The target is the HTH-type transcriptional activator AarP from Gammaproteobacteria.

Target sequence: MYNKLPISYSRKHTQFQSSIISEILVWIEGNLTNRLSLDDIAQHSGYTKWHLQRVFRKIVGMPLGEYIRRRRICEAAKELQTTNLQVIDIALKYQFDSQQSFAKRFKAYLGISPSLYRLSDTGYNDLLLLEPKVA

Starting nanobody sequence: EVQLVESGGGLVQPGGSLTLSCAASGFISRYPILAWYRQAPGKKRELVAFIFGTTLTIYMDSVKGRFTISRDNAKNSVYLQMNSLRAEDTAVYYCAAYDSSRNAFSWGQGTLVTVSS

All structures and binding effects described here are computed, not measured.

## Variant 1

What happens when the nanobody takes P32L in CDR1 and S100D in CDR3?

Prediction: The variant ranks worse than the starting design, which remains the template, the best design so far. Binder P32 grazes target E29, R71 and L127, while S100 has no stable contact. The variant cannot be placed reliably on the target, so contacts do not reveal which replacement is responsible.

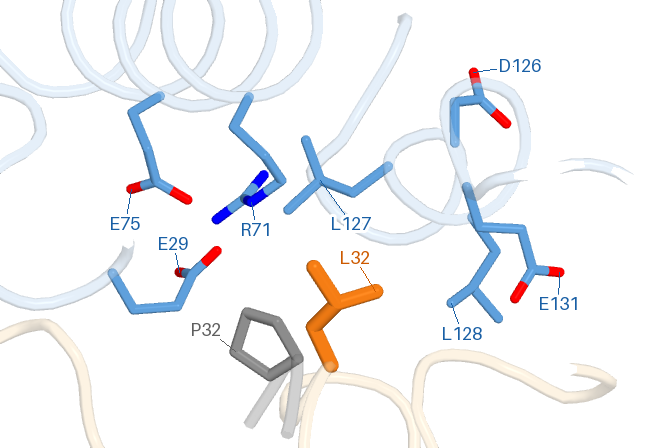
P32L near target E29, R71 and L127, with the old side chain gray, the new one orange and target residues blue. Here and below, any dashes link polar atoms that lie close in one sampled model; only those that persist from model to model count as bonds in the text.

## Variant 2

How do T54P in CDR2 and Y98N in CDR3 fare together?

Prediction: They rank about level with the template and are not kept. Binder Y98 rests against target V26 and E29, whereas the smaller asparagine retains only E29. Position 54 trades a faint contact with target E131 for one with L128. The pose also shifts: the backbone of binder R30 hydrogen-bonds to target K78, and binder N103 settles against target G30, perhaps offsetting the lost packing.

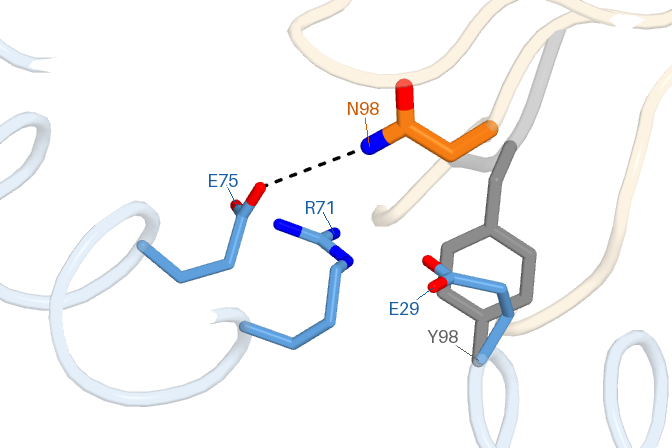
Y98N near target E29, R71 and E75, with the old binder laid onto the new pose.

## Variant 3

What comes of two aromatic replacements, Y31W in CDR1 and F52Y in CDR2?

Prediction: The pair underperforms the template in silico. Binder Y31 only brushes target L127, and F52 lightly touches target L25, Y67 and L129. The variant's pose is uncertain. An added hydroxyl may suit that largely hydrophobic patch poorly, but the bulkier tryptophan could equally be the cause.

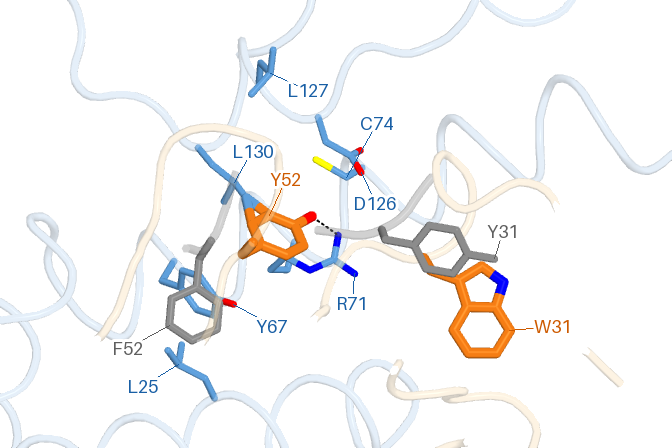
F52Y and Y31W with target L25, Y67, R71 and L127.

## Variant 4

What does N103Y do in CDR3?

Prediction: It ranks worse than the template. Binder N103 just reaches target G30, and with tyrosine no dependable pose emerges. A large ring may be hard to fit so close to the target helix.

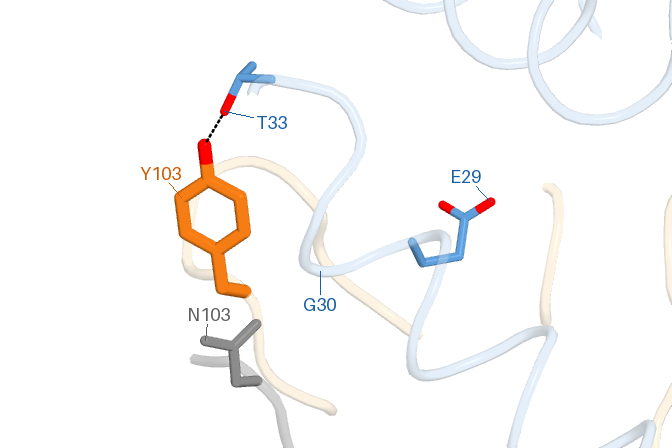
N103Y beside target E29, G30 and T33.

## Variant 5

How does the binder respond to I33N in CDR1?

Prediction: In silico, it underperforms the template. Binder I33 sits against target V26 and E29, while the asparagine variant has no reliable placement. A polar amide is probably a poor substitute for a hydrophobic side chain covering valine.

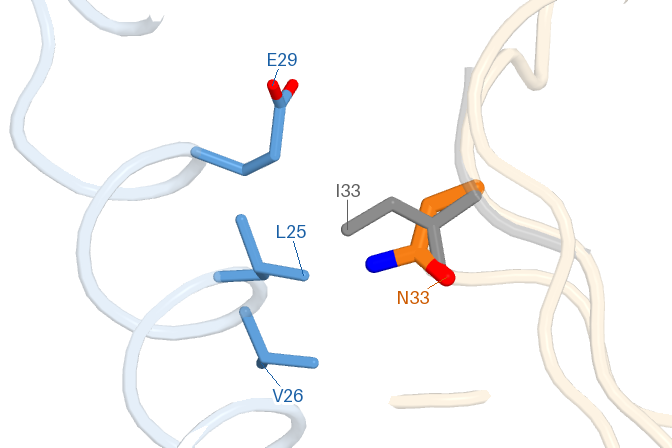
I33N near target L25, V26 and E29, with the variant laid onto the earlier design's pose.

## Variant 6

What follows from adding positive charges through S29R in CDR1 and T55K in CDR2?

Prediction: The ranking hardly moves, and the template stays. Binder S29 skims target L127, whereas arginine lies against target N125. Binder T55 leans on target E131, but lysine finds no lasting partner despite its complementary charge. The gain and loss may cancel, or both may matter little.

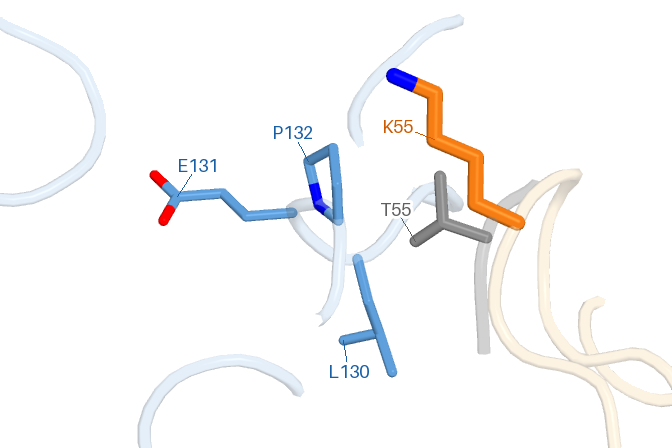
T55K with target L130, E131 and P132.

## Variant 7

Where does Y31H in CDR1 leave the design?

Prediction: It is roughly tied with the template, which is retained. The tyrosine's faint contact with target L127 disappears, and histidine makes no persistent one, suggesting that this contact contributes little.

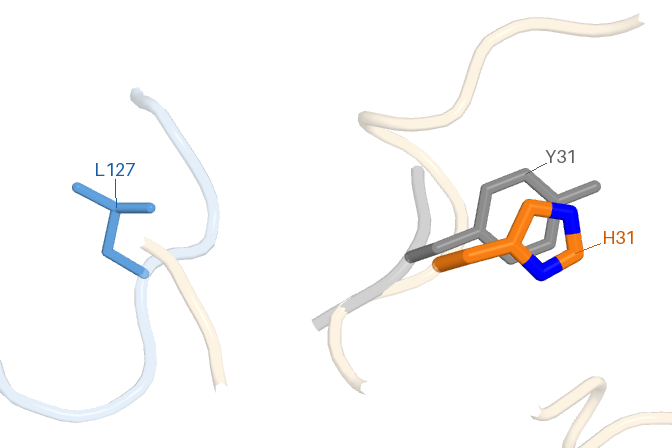
Y31H with target L127.

## Variant 8

What if S29T in CDR1 is paired with S100D in CDR3?

Prediction: This combination ranks worse than the template. Binder S29 has only a marginal contact with target L127, S100 has no steady one, and the variant cannot be positioned with confidence. Both variants carrying S100D underperform, which casts suspicion on the aspartate, although it is never tested alone.

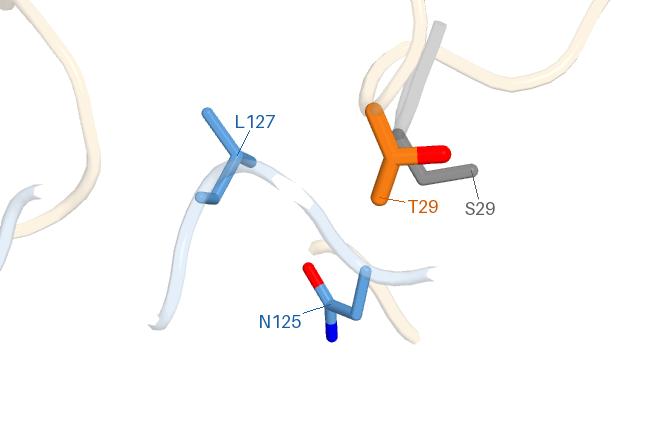
S29T near target N125 and L127.

## Variant 9

What is the effect of F50Y in CDR2?

Prediction: The replacement underperforms the template in silico. Binder F50 presses against target S22, and adding a hydroxyl leaves the pose uncertain. The site may lack either the room or a hydrogen-bond partner for that group.

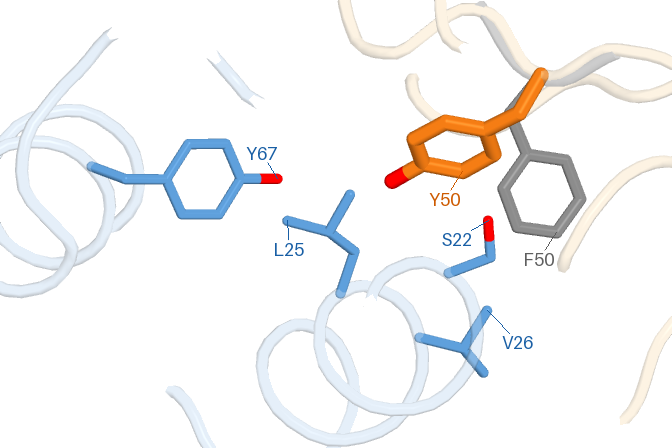
F50Y near target S22, L25, V26 and Y67, with the variant laid onto the earlier design's pose.

## Variant 10

How do I28L in CDR1 and S100R in CDR3 compare with the template?

Prediction: Together they rank better, and both enter the new template. Neither residue at binder position 28 holds a target contact. Where S100 had no stable partner, arginine lies against target E29 and E75 and forms salt bridges with both, though it also approaches the positive charge of target R71.

The salt bridges probably outweigh that repulsion and explain the gain, but no variant separates the two replacements. The same acidic pair could explain why aspartate at position 100 appears unfavorable.

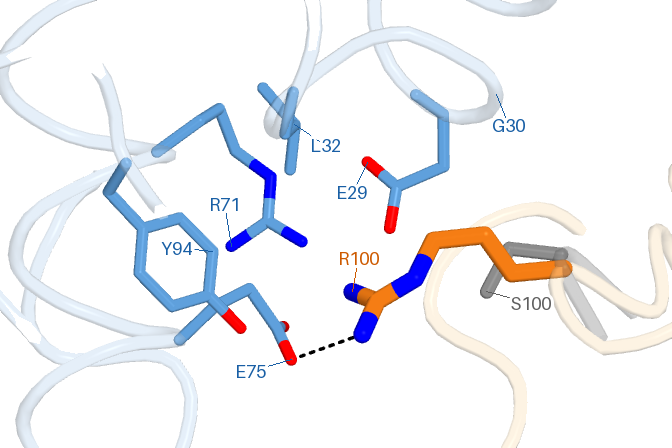
S100R among target E29, R71 and E75.

## Variant 11

What happens with the neighboring CDR1 replacements P32E and I33K?

Prediction: The variant ranks far worse than the new template. Binder P32 lightly touches target E29 and R71, and I33 covers target V26 and E29. Although the target offers opposite charges for both new residues, no trustworthy pose results. Losing hydrophobic packing at position 33 would fit the I33N outcome, and losing proline's rigidity may add to the cost.

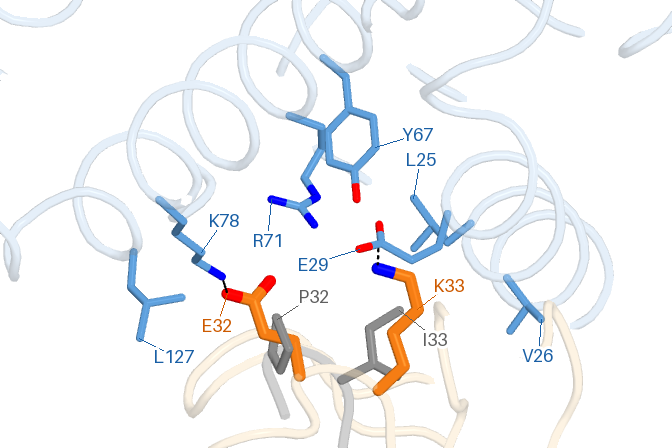
I33K and P32E with target V26, E29 and R71.

## Variant 12

How does a negative charge fare in CDR1, as S29D?

Prediction: It ranks about the same and is not carried forward. In this template, binder S29 grazes target Y124. Aspartate brushes both Y124 and K78, but forms no salt bridge with the lysine.

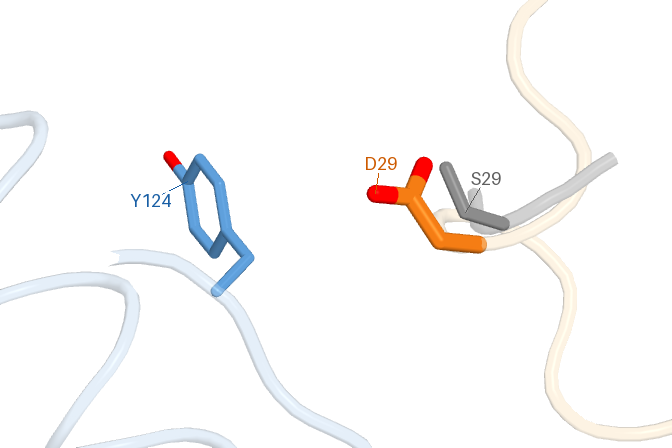
S29D beside target Y124.

## Variant 13

What does F52V do in CDR2?

Prediction: It outperforms the template in silico by a wide margin and takes its place. In the outgoing template, binder F52 rests against target R71. Valine only skims target L25, Y67 and L129, while binder P32 now nestles against R71. Removing the ring may relieve crowding and let CDR1 seat more closely, although the contacts alone do not explain so large a gain.

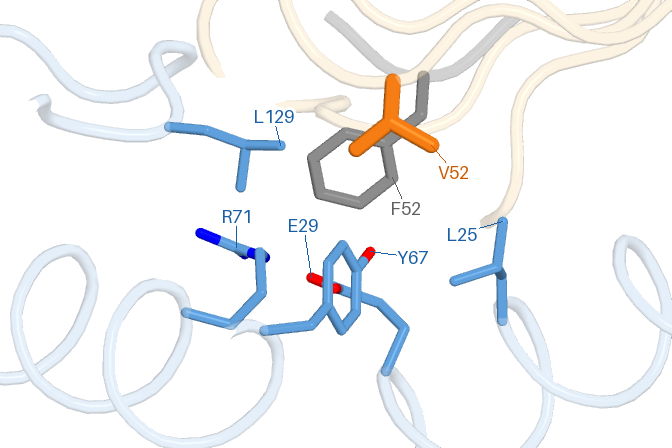
F52V among target L25, Y67, R71 and L129.

## Variant 14

What comes of S29M in CDR1?

Prediction: The variant is on a par with the template, which stands. Binder S29 makes slight contact with target K78, whereas methionine lies against target Y124 and gains a backbone hydrogen bond to K78. Elsewhere, the backbone hydrogen bond from binder Y59 to target S18 is lost, possibly cancelling the benefit.

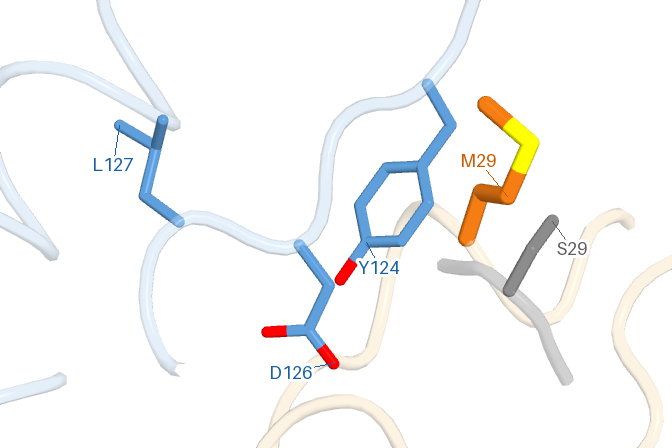
S29M near target Y124, D126 and L127.

## Variant 15

How do L28V and R30L in CDR1 affect the design?

Prediction: The ranking is essentially unchanged, and neither is kept. Neither position engages the target steadily, before or after. Binder P32 gains packing against target E29, with no evident benefit.

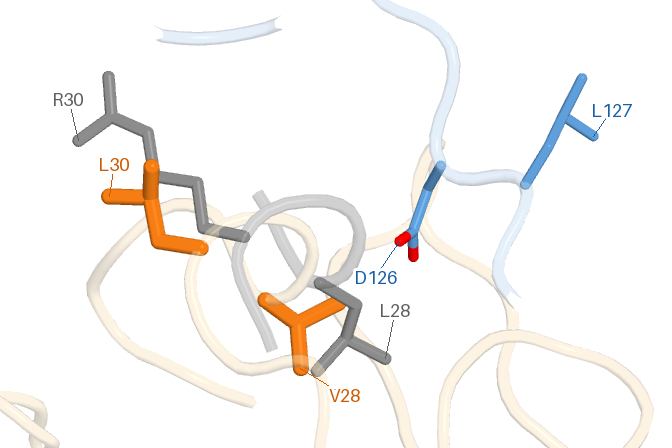
R30L and L28V with target D126 and L127.

## Overall design

Which design ranks best?

Prediction: Variant 13, carrying I28L, S100R and F52V, is the final template. It ranks far better than the starting nanobody, and its interface is modelled with confidence.

Final sequence: EVQLVESGGGLVQPGGSLTLSCAASGFLSRYPILAWYRQAPGKKRELVAFIVGTTLTIYMDSVKGRFTISRDNAKNSVYLQMNSLRAEDTAVYYCAAYDRSRNAFSWGQGTLVTVSS

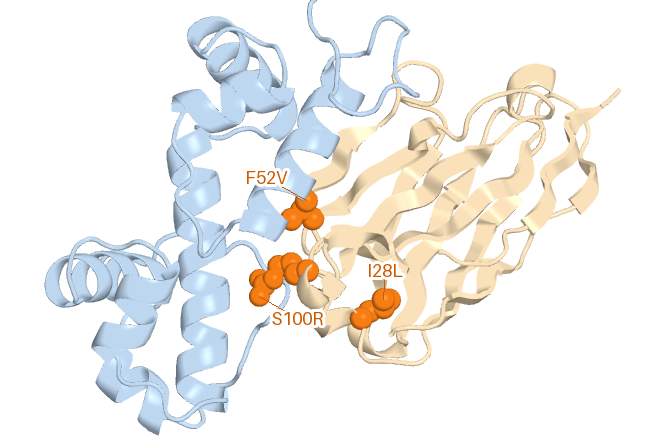
The whole final complex, with the target pale blue, the binder pale orange and side chains that differ from the start as orange spheres.

## What the target wants

What do the predictions favor in an AarP binder?

Prediction: They favor hydrophobic and aromatic side chains along the target's helical face from S18 to G30. Binder I33, F50, Y98 and F105 converge on target V26, with F50 also covering S22 and L25. Alongside them, binder L56 meets target V60, Y67 and L129, binder I58 meets target S18 and I59, and the backbone of binder Y59 hydrogen-bonds to S18.

Around this core, the favored binder has arginine at position 100 to reach target E29 and E75, a small hydrophobic valine at 52, and proline at 32 against target R71.

The predictions argue against asparagine at binder position 33 and tyrosine at 50 or 103. S100D, P32L, P32E with I33K, and Y31W with F52Y also look unfavorable, though that evidence comes only from paired replacements. Most changes at binder positions 28 to 31 make little difference, so extra contacts along that edge do not by themselves promise stronger predicted binding.